# Tuning a nanobody against a bacterial CRISPR-associated protein

The starting design was a 121-residue nanobody (VHH) set against a bacterial CRISPR-associated protein, possibly just one domain of it. All structures and outcomes here come from a structural model, so they are plausible predictions that no experiment has checked.

Target: MKRHLNTLFVTTQGAYLAKEGETVVVKVEGEVKLTIPVHTLGGIVCFGQVSCSPYLMGFCAEKEVAISFLTETGDFLAKVQGPVSGNVLLRREQYRS

Starting nanobody: QVQLVETGGGSVQAGDSLTLSCAASERTFRDYDIGWYRQVPGKEREPVAALRAYGSRTNYADSVEGRFTISRDNAKNTMYLRMSSLKPEDTAVYYCAARSTIYISNGFEYWGQGTQVTVSS

The predicted pose of the binder on its target:
């Protein structure tokens, strides 16, 4: 049985998310504030002026970890995700209802 | 790890003002969402006021809006709750709380031990 995956929320303005190996690294003013393995995440949500590298986008898409971008007040702006067709059914913990 | 310590509680009369302070141990306190909660015995802890670290505003419970003001002094790593026009219904233990602006859960992560506010009629 697969574990429930967590969502990473980033509200720090000016934060930059990058890929280091198989981890997400959150940097603020050049300092690493958090390092977390992508495989522990079900998604990433960024509020306001938060950016991420294309390499992180690609890796997260491959691992089916969506990256969502919202305004500072939580209104949807954009989402980066990989293909969601057919092969999504290979994820064994999908809810049937 | 962030340690939070509330001060400024006490007994006052209805109509009085009181300011609570919350000192934080974390040097980059400006990078935390902060809030005040209160709890009356036998009831769940309820939100009173919140202040986001970034791009965000203050939020107040309807019962305190217009009377309470949340603020912070990042140079002193301290936040405040200025309470005016106090009513007996404001009697509670008041807790300050903080959450990193980079988080995994939706709740606040760090809590003070609380300070009692008692408002007599």
């Amino acid at each position: 049985m697969k574990r429930h995956l967590n969502t990473l929320f980033v509200t720090t303005q000016g934060a930059y998310l990058a890929k280091e190996g198989e981890t997400v690294v959150v940097k603020v003013e050049g300092e690493v504030k958090l390092t977390i393995p992508v495989h522990t995440l079900g998604g990433i949500v960024c509020f306001g002026q938060v950016s991420c590298s294309p390499y992180l986008m690609g890796f997260c898409a491959e691992k089916e970890v969506a990256i969502s971008f919202l305004t500072e007040t939580g209104d949807f702006l954009a989402k980066v995700q990989g293909p969601v067709s057919g092969n999504v059914l290979l994820r064994r913990e999908q809810y049937r209802s | 790890q962030v340690q939070l310590v509330e001060t400024g509680g006490g007994s006052v009369q209805a109509g009085d003002s009181l300011t609570l302070s919350c000192a934080a141990s974390e040097r980059t306190f400006r990078d935390y969402d902060i809030g005040w909660y209160r709890q009356v015995p036998g009831k769940e802890r309820e939100p009173v006021a919140a202040l986001r670290a970034y791009g965000s505003r203050t939020n107040y419970a309807d019962s305190v809006e217009g009377r309470f003001t949340i603020s912070r002094d990042n140079a002193k790593n301290t936040m405040y709750l200025r309470m005016s026009s106090l009513k007996p219904e404001d009697t509670a233990v008041y807790y300050c709380a903080a959450r990193s602006t980079i988080y995994i859960s939706n709740g606040f992560e760090y809590w003070g031990q609380g300070t009692q506010v008692t408002v007599s009629s």

Numbering runs sequentially along each chain, with no antibody scheme. The binder's CDR3 lay along a target strand, with backbone hydrogen bonds pairing its T101 with target T11 and its Y103 with target F9. Binder I102 touched target V10, T12, V26, K33 and L34, while I104 touched N6 and I36. From CDR2, Y54 rested on the target's T11 to Q13 loop.

## Variant 1

The first swap was T to D at position 101. Besides its backbone pairing, the threonine touched target T11 and T12 and hydrogen-bonded to T12.

The variant ranked worse, and the model could not place it reliably. A charged carboxylate probably suited this close-fitting site less well than a small, neutral side chain.

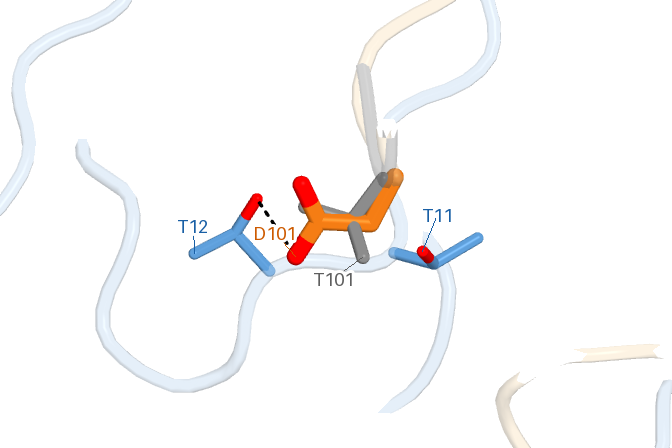
T to D at position 101 beside target T11 and T12, with the old side chain gray, the new one orange and target residues blue. In every panel, a dashed line is a polar contact in that particular model; the text counts only contacts that most of the models share.

## Variant 2

This combined T to Q at position 101 with I to S at position 104, changing the residues that met target T11 and T12, and N6 and I36, respectively.

The modelled interface deteriorated, with no dependable placement. Either the longer glutamine or the loss of isoleucine's hydrophobic bulk could have been responsible.

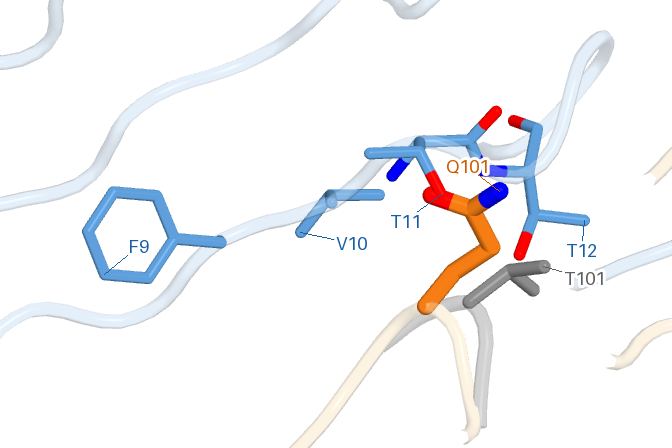
T to Q at position 101, laid onto the earlier design's pose, with target F9, V10, T11 and T12.

## Variant 3

Next came E to I at position 109, a CDR3 residue with no consistent target contact.

It ranked far better and became the current lead. The isoleucine made no lasting contact either, but salt bridges appeared from binder D31 to target K33 and from binder R52 to target E72, while Y54 left target Q13. The effect was presumably indirect, perhaps through a change in how CDR3 sat.

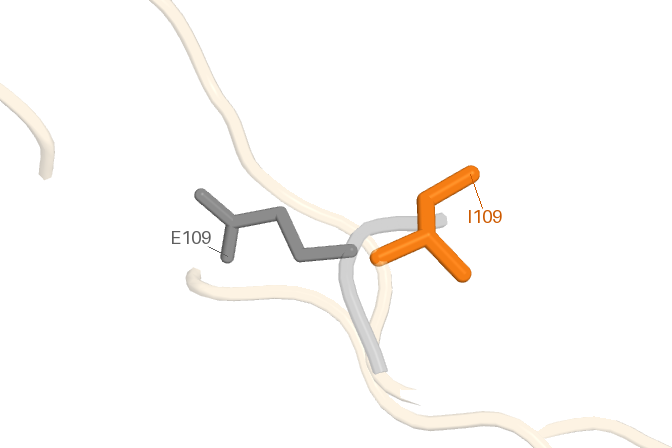
E to I at position 109, with the old binder laid onto the new pose and no target residue close enough to draw.

## Variant 4

D to G at position 31 was paired with Y to L at position 103. The CDR1 aspartate had formed the salt bridge to target K33, and the tyrosine had lain against target F9.

Together they were predicted to impair binding severely, and the pose became uncertain. A charge pair and an aromatic contact were removed at once, so the blame could not be divided.

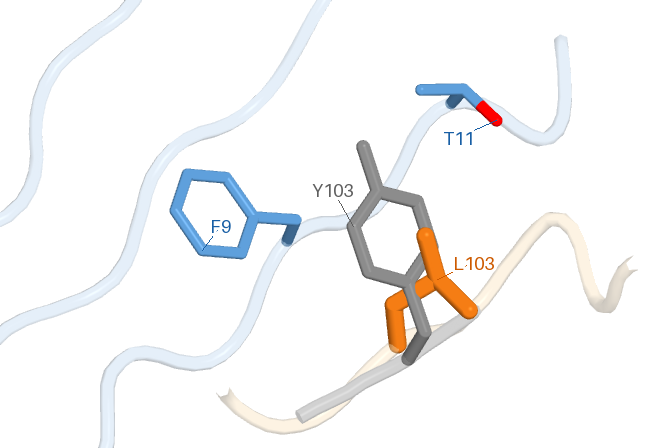
Y to L at position 103, with target F9 and T11.

## Variant 5

Here the swaps were D to Y at position 31 and I to V at position 104. In the current lead, D31 paired with target K33, and I104 touched target N6, L8 and I36.

The variant ranked far worse and had no trustworthy pose. Tyrosine could not supply the negative charge, and valine offered less hydrophobic reach; either might have mattered.

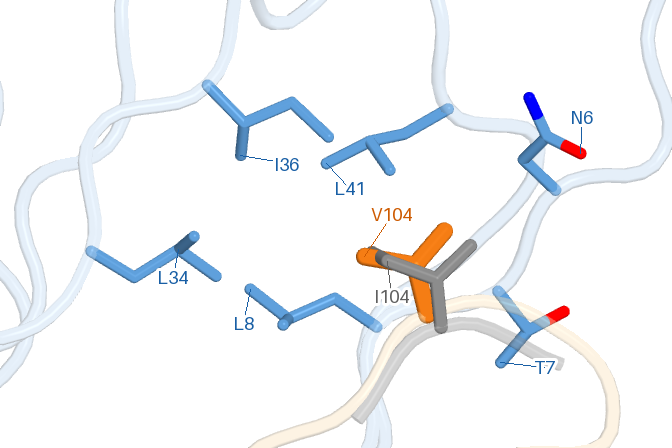
I to V at position 104, with nearby target residues including N6, L8 and I36.

## Variant 6

Y to F at position 103 removed the hydroxyl from the ring lying against target F9.

The ranking was essentially unchanged, and the current lead stayed. Phenylalanine kept both the F9 contact and the backbone hydrogen bond, suggesting that the hydroxyl contributed little.

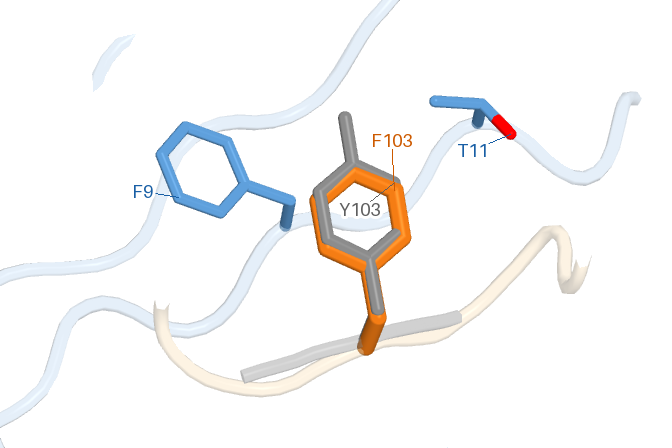
Y to F at position 103, with target F9 and T11.

## Variant 7

In CDR2, the swap was Y to N at position 54. By now this tyrosine rested against target T12, V28 and E29.

The modelled interface deteriorated sharply, leaving the placement in doubt. A short, polar asparagine probably could not cover the surface that the ring had spanned.

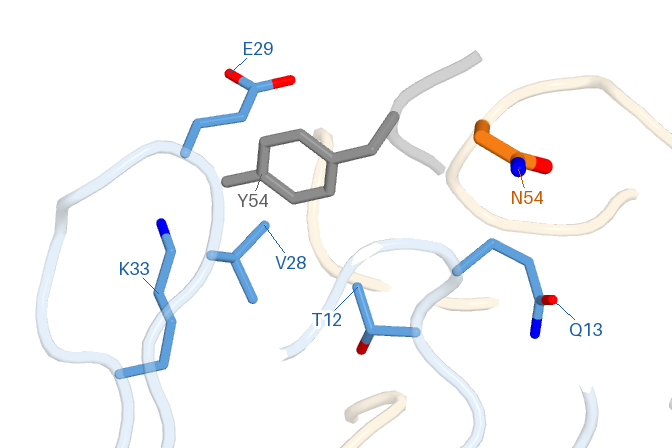
Y to N at position 54, with target T12, Q13, V28, E29 and K33.

## Variant 8

R to K at position 57 changed a CDR2 residue that formed a salt bridge with target E72.

This ranked about the same and was not carried forward. Lysine kept the bridge, so either positively charged side chain appeared adequate.

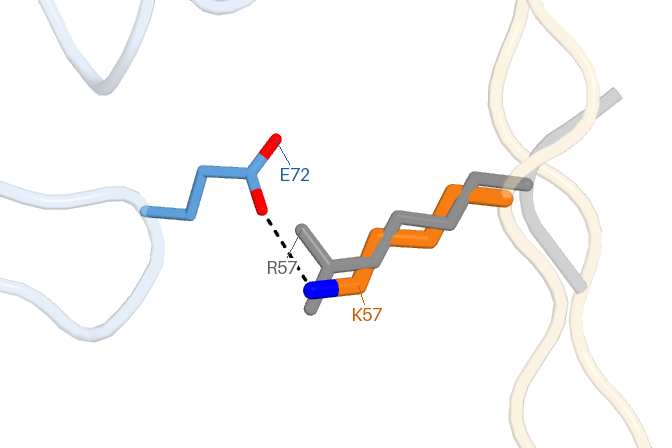
R to K at position 57, with target E72.

## Variant 9

Y to T at position 103 put a small, branched side chain in place of the ring against target F9.

The design ranked far worse, although threonine still touched F9 and kept the backbone hydrogen bond. Merely reaching F9 seemed insufficient, probably because a ring covers much more of it.

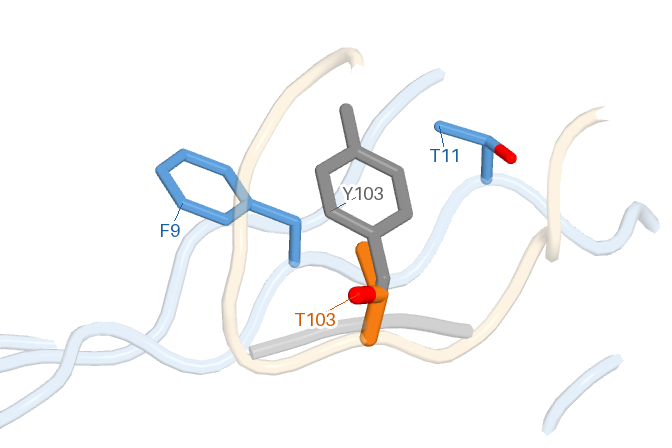
Y to T at position 103, with target F9 and T11.

## Variant 10

D to W at position 31 came with I to R at position 104. The old residues had met target K33 and the N6, L8 and I36 patch, respectively.

Predicted binding was greatly impaired, and no convincing pose emerged. Losing the salt bridge and bringing a charge onto a largely hydrophobic patch were both plausible causes.

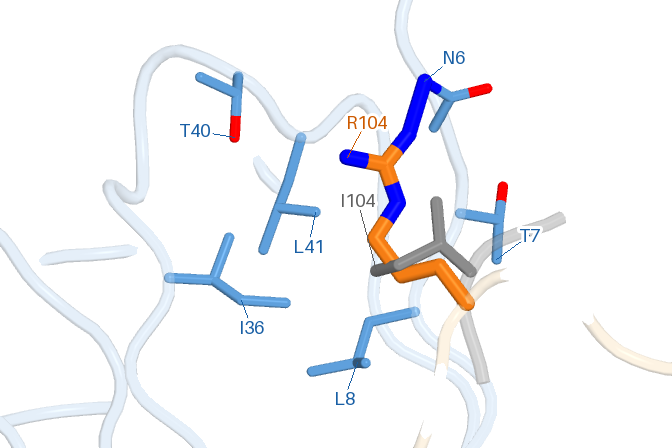
I to R at position 104, with nearby target residues including N6, L8 and I36.

## Variant 11

This joined G to S at position 55 with Y to F at position 103. The CDR2 glycine had no regular target contact, while the tyrosine lay against target F9.

The modelled interface improved, and both swaps entered the current lead. F103 kept the same contacts, and S55 gained none that persisted. Since phenylalanine alone had been neutral, the gain probably came from serine or the combination. The contacts did not explain it, though serine may have stiffened CDR2.

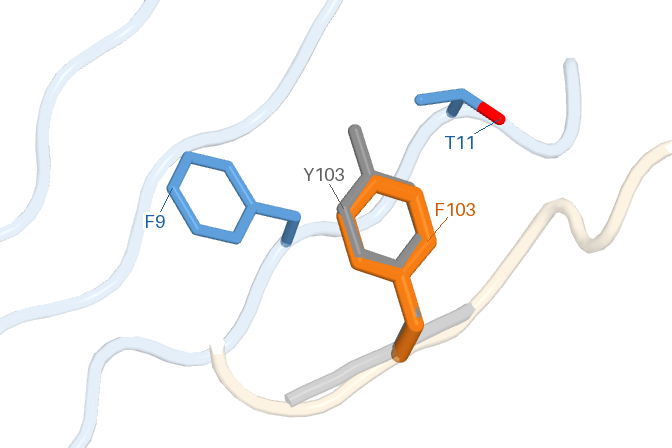
Y to F at position 103, with target F9 and T11.

## Variant 12

The next swap was S to F at position 100, where the CDR3 serine only grazed target T11.

It ranked far worse. Phenylalanine just brushed target K33, and the bridge from binder R52 to target E72 disappeared. The bulky ring may have disturbed the fit while adding little contact of its own.

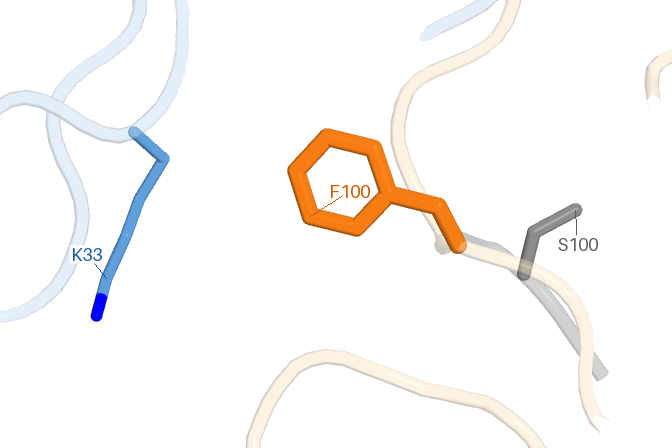
S to F at position 100, with target K33.

## Variant 13

S to G at position 105 altered a residue that hydrogen-bonded to target N6 and paired its backbone with target T7.

Predicted binding barely moved, so the current lead was retained. Glycine kept the backbone pairing, but the N6 bond was lost, as was binder I104's contact with target L8. Serine's side chain apparently added little.

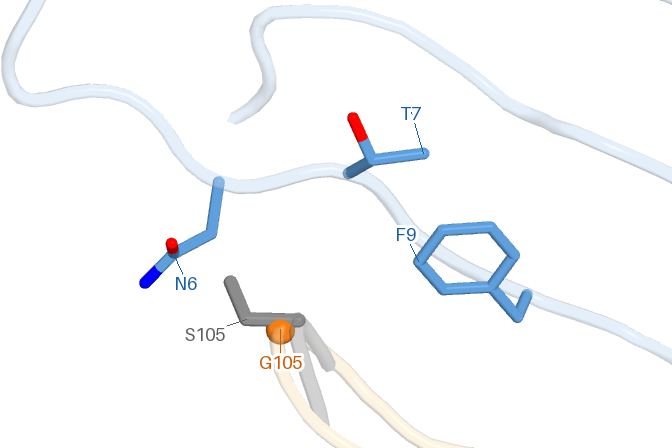
S to G at position 105, with target N6, T7 and F9.

## Variant 14

F to A at position 103 trimmed the ring on target F9 to a methyl group.

The modelled interface deteriorated badly. The backbone hydrogen bond survived while the side-chain contact vanished, implying that strand pairing could not make up for the missing ring.

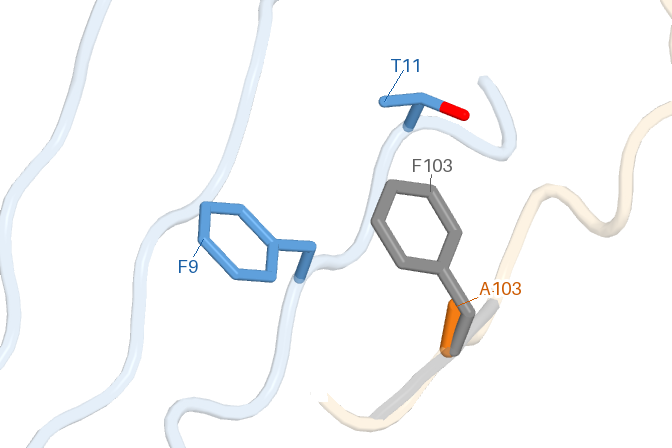
F to A at position 103, with target F9 and T11.

## Variant 15

With S to N at position 105, an amide replaced the serine that bonded to target N6 and paired with target T7.

This ranked better and became the current lead. Asparagine kept both bonds, nestled against N6 and added a hydrogen bond to the T7 backbone, although binder I102 lost contact with target V10. The amide's extra reach and bonding probably supplied what neither serine nor glycine could.

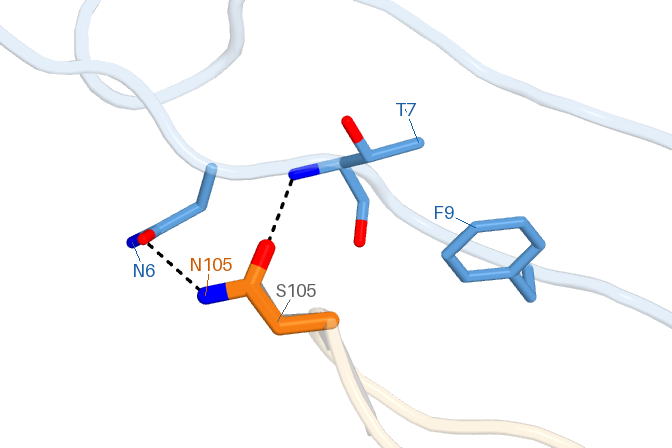
S to N at position 105, with target N6, T7 and F9.

## Variant 16

D to Q at position 31 was combined with F to V at position 103, changing the partners of target K33 and F9.

The pair was predicted to impair binding. Glutamine made no consistent contact, and valine kept only the backbone bond to F9. Binder R30 also no longer sat near the like-charged target K33, but any relief was apparently outweighed. Neither swap could be singled out.

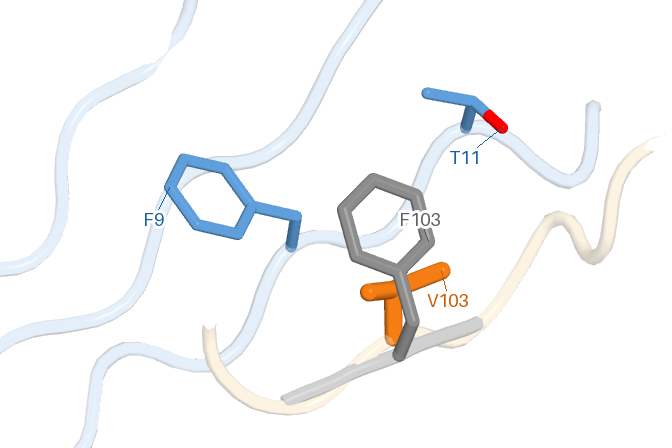
F to V at position 103, with target F9 and T11.

## What this target wants from a binder

The best design was variant 15, which ranked far better than the start and had a confidently predicted interface. It carried E to I at position 109, G to S at position 55, Y to F at position 103 and S to N at position 105.

Final nanobody: QVQLVETGGGSVQAGDSLTLSCAASERTFRDYDIGWYRQVPGKEREPVAALRAYSSRTNYADSVEGRFTISRDNAKNTMYLRMSSLKPEDTAVYYCAARSTIFINNGFIYWGQGTQVTVSS

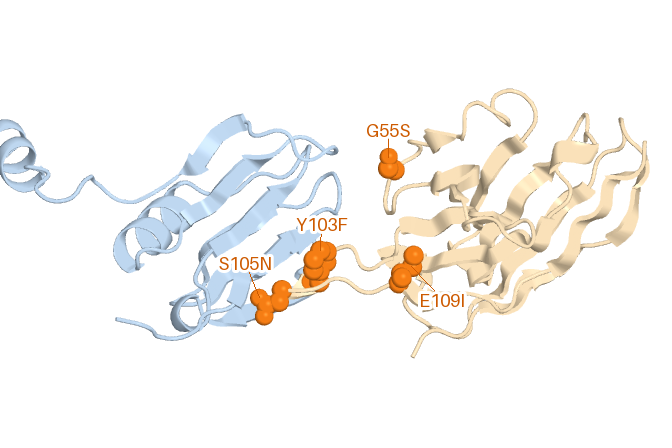
The whole final complex, with the target pale blue, the binder pale orange and side chains that differ from the start as orange spheres.

The predictions favor a CDR3 that pairs its backbone with target T7, F9 and T11. Along it, they favor threonine at binder position 101, an aromatic ring at 103 against target F9, and asparagine at 105 for target N6 and T7. Isoleucines at 102 and 104 covered the target's V26, L34, L8 and I36, though 102 was never varied and 104 never alone.

Around that core, the model favors tyrosine at binder position 54 and complementary charges: D31 for target K33, R30 for target E31, and R52 plus arginine or lysine at 57 for target E72. Support for D31 came from contacts and double swaps only, and R30 and R52 went untested. Away from direct contact, I109 was favored, as was S55 alongside F103.

The predictions argue against small side chains at binder positions 54 and 103, aspartate at 101, and a bulky ring at 100.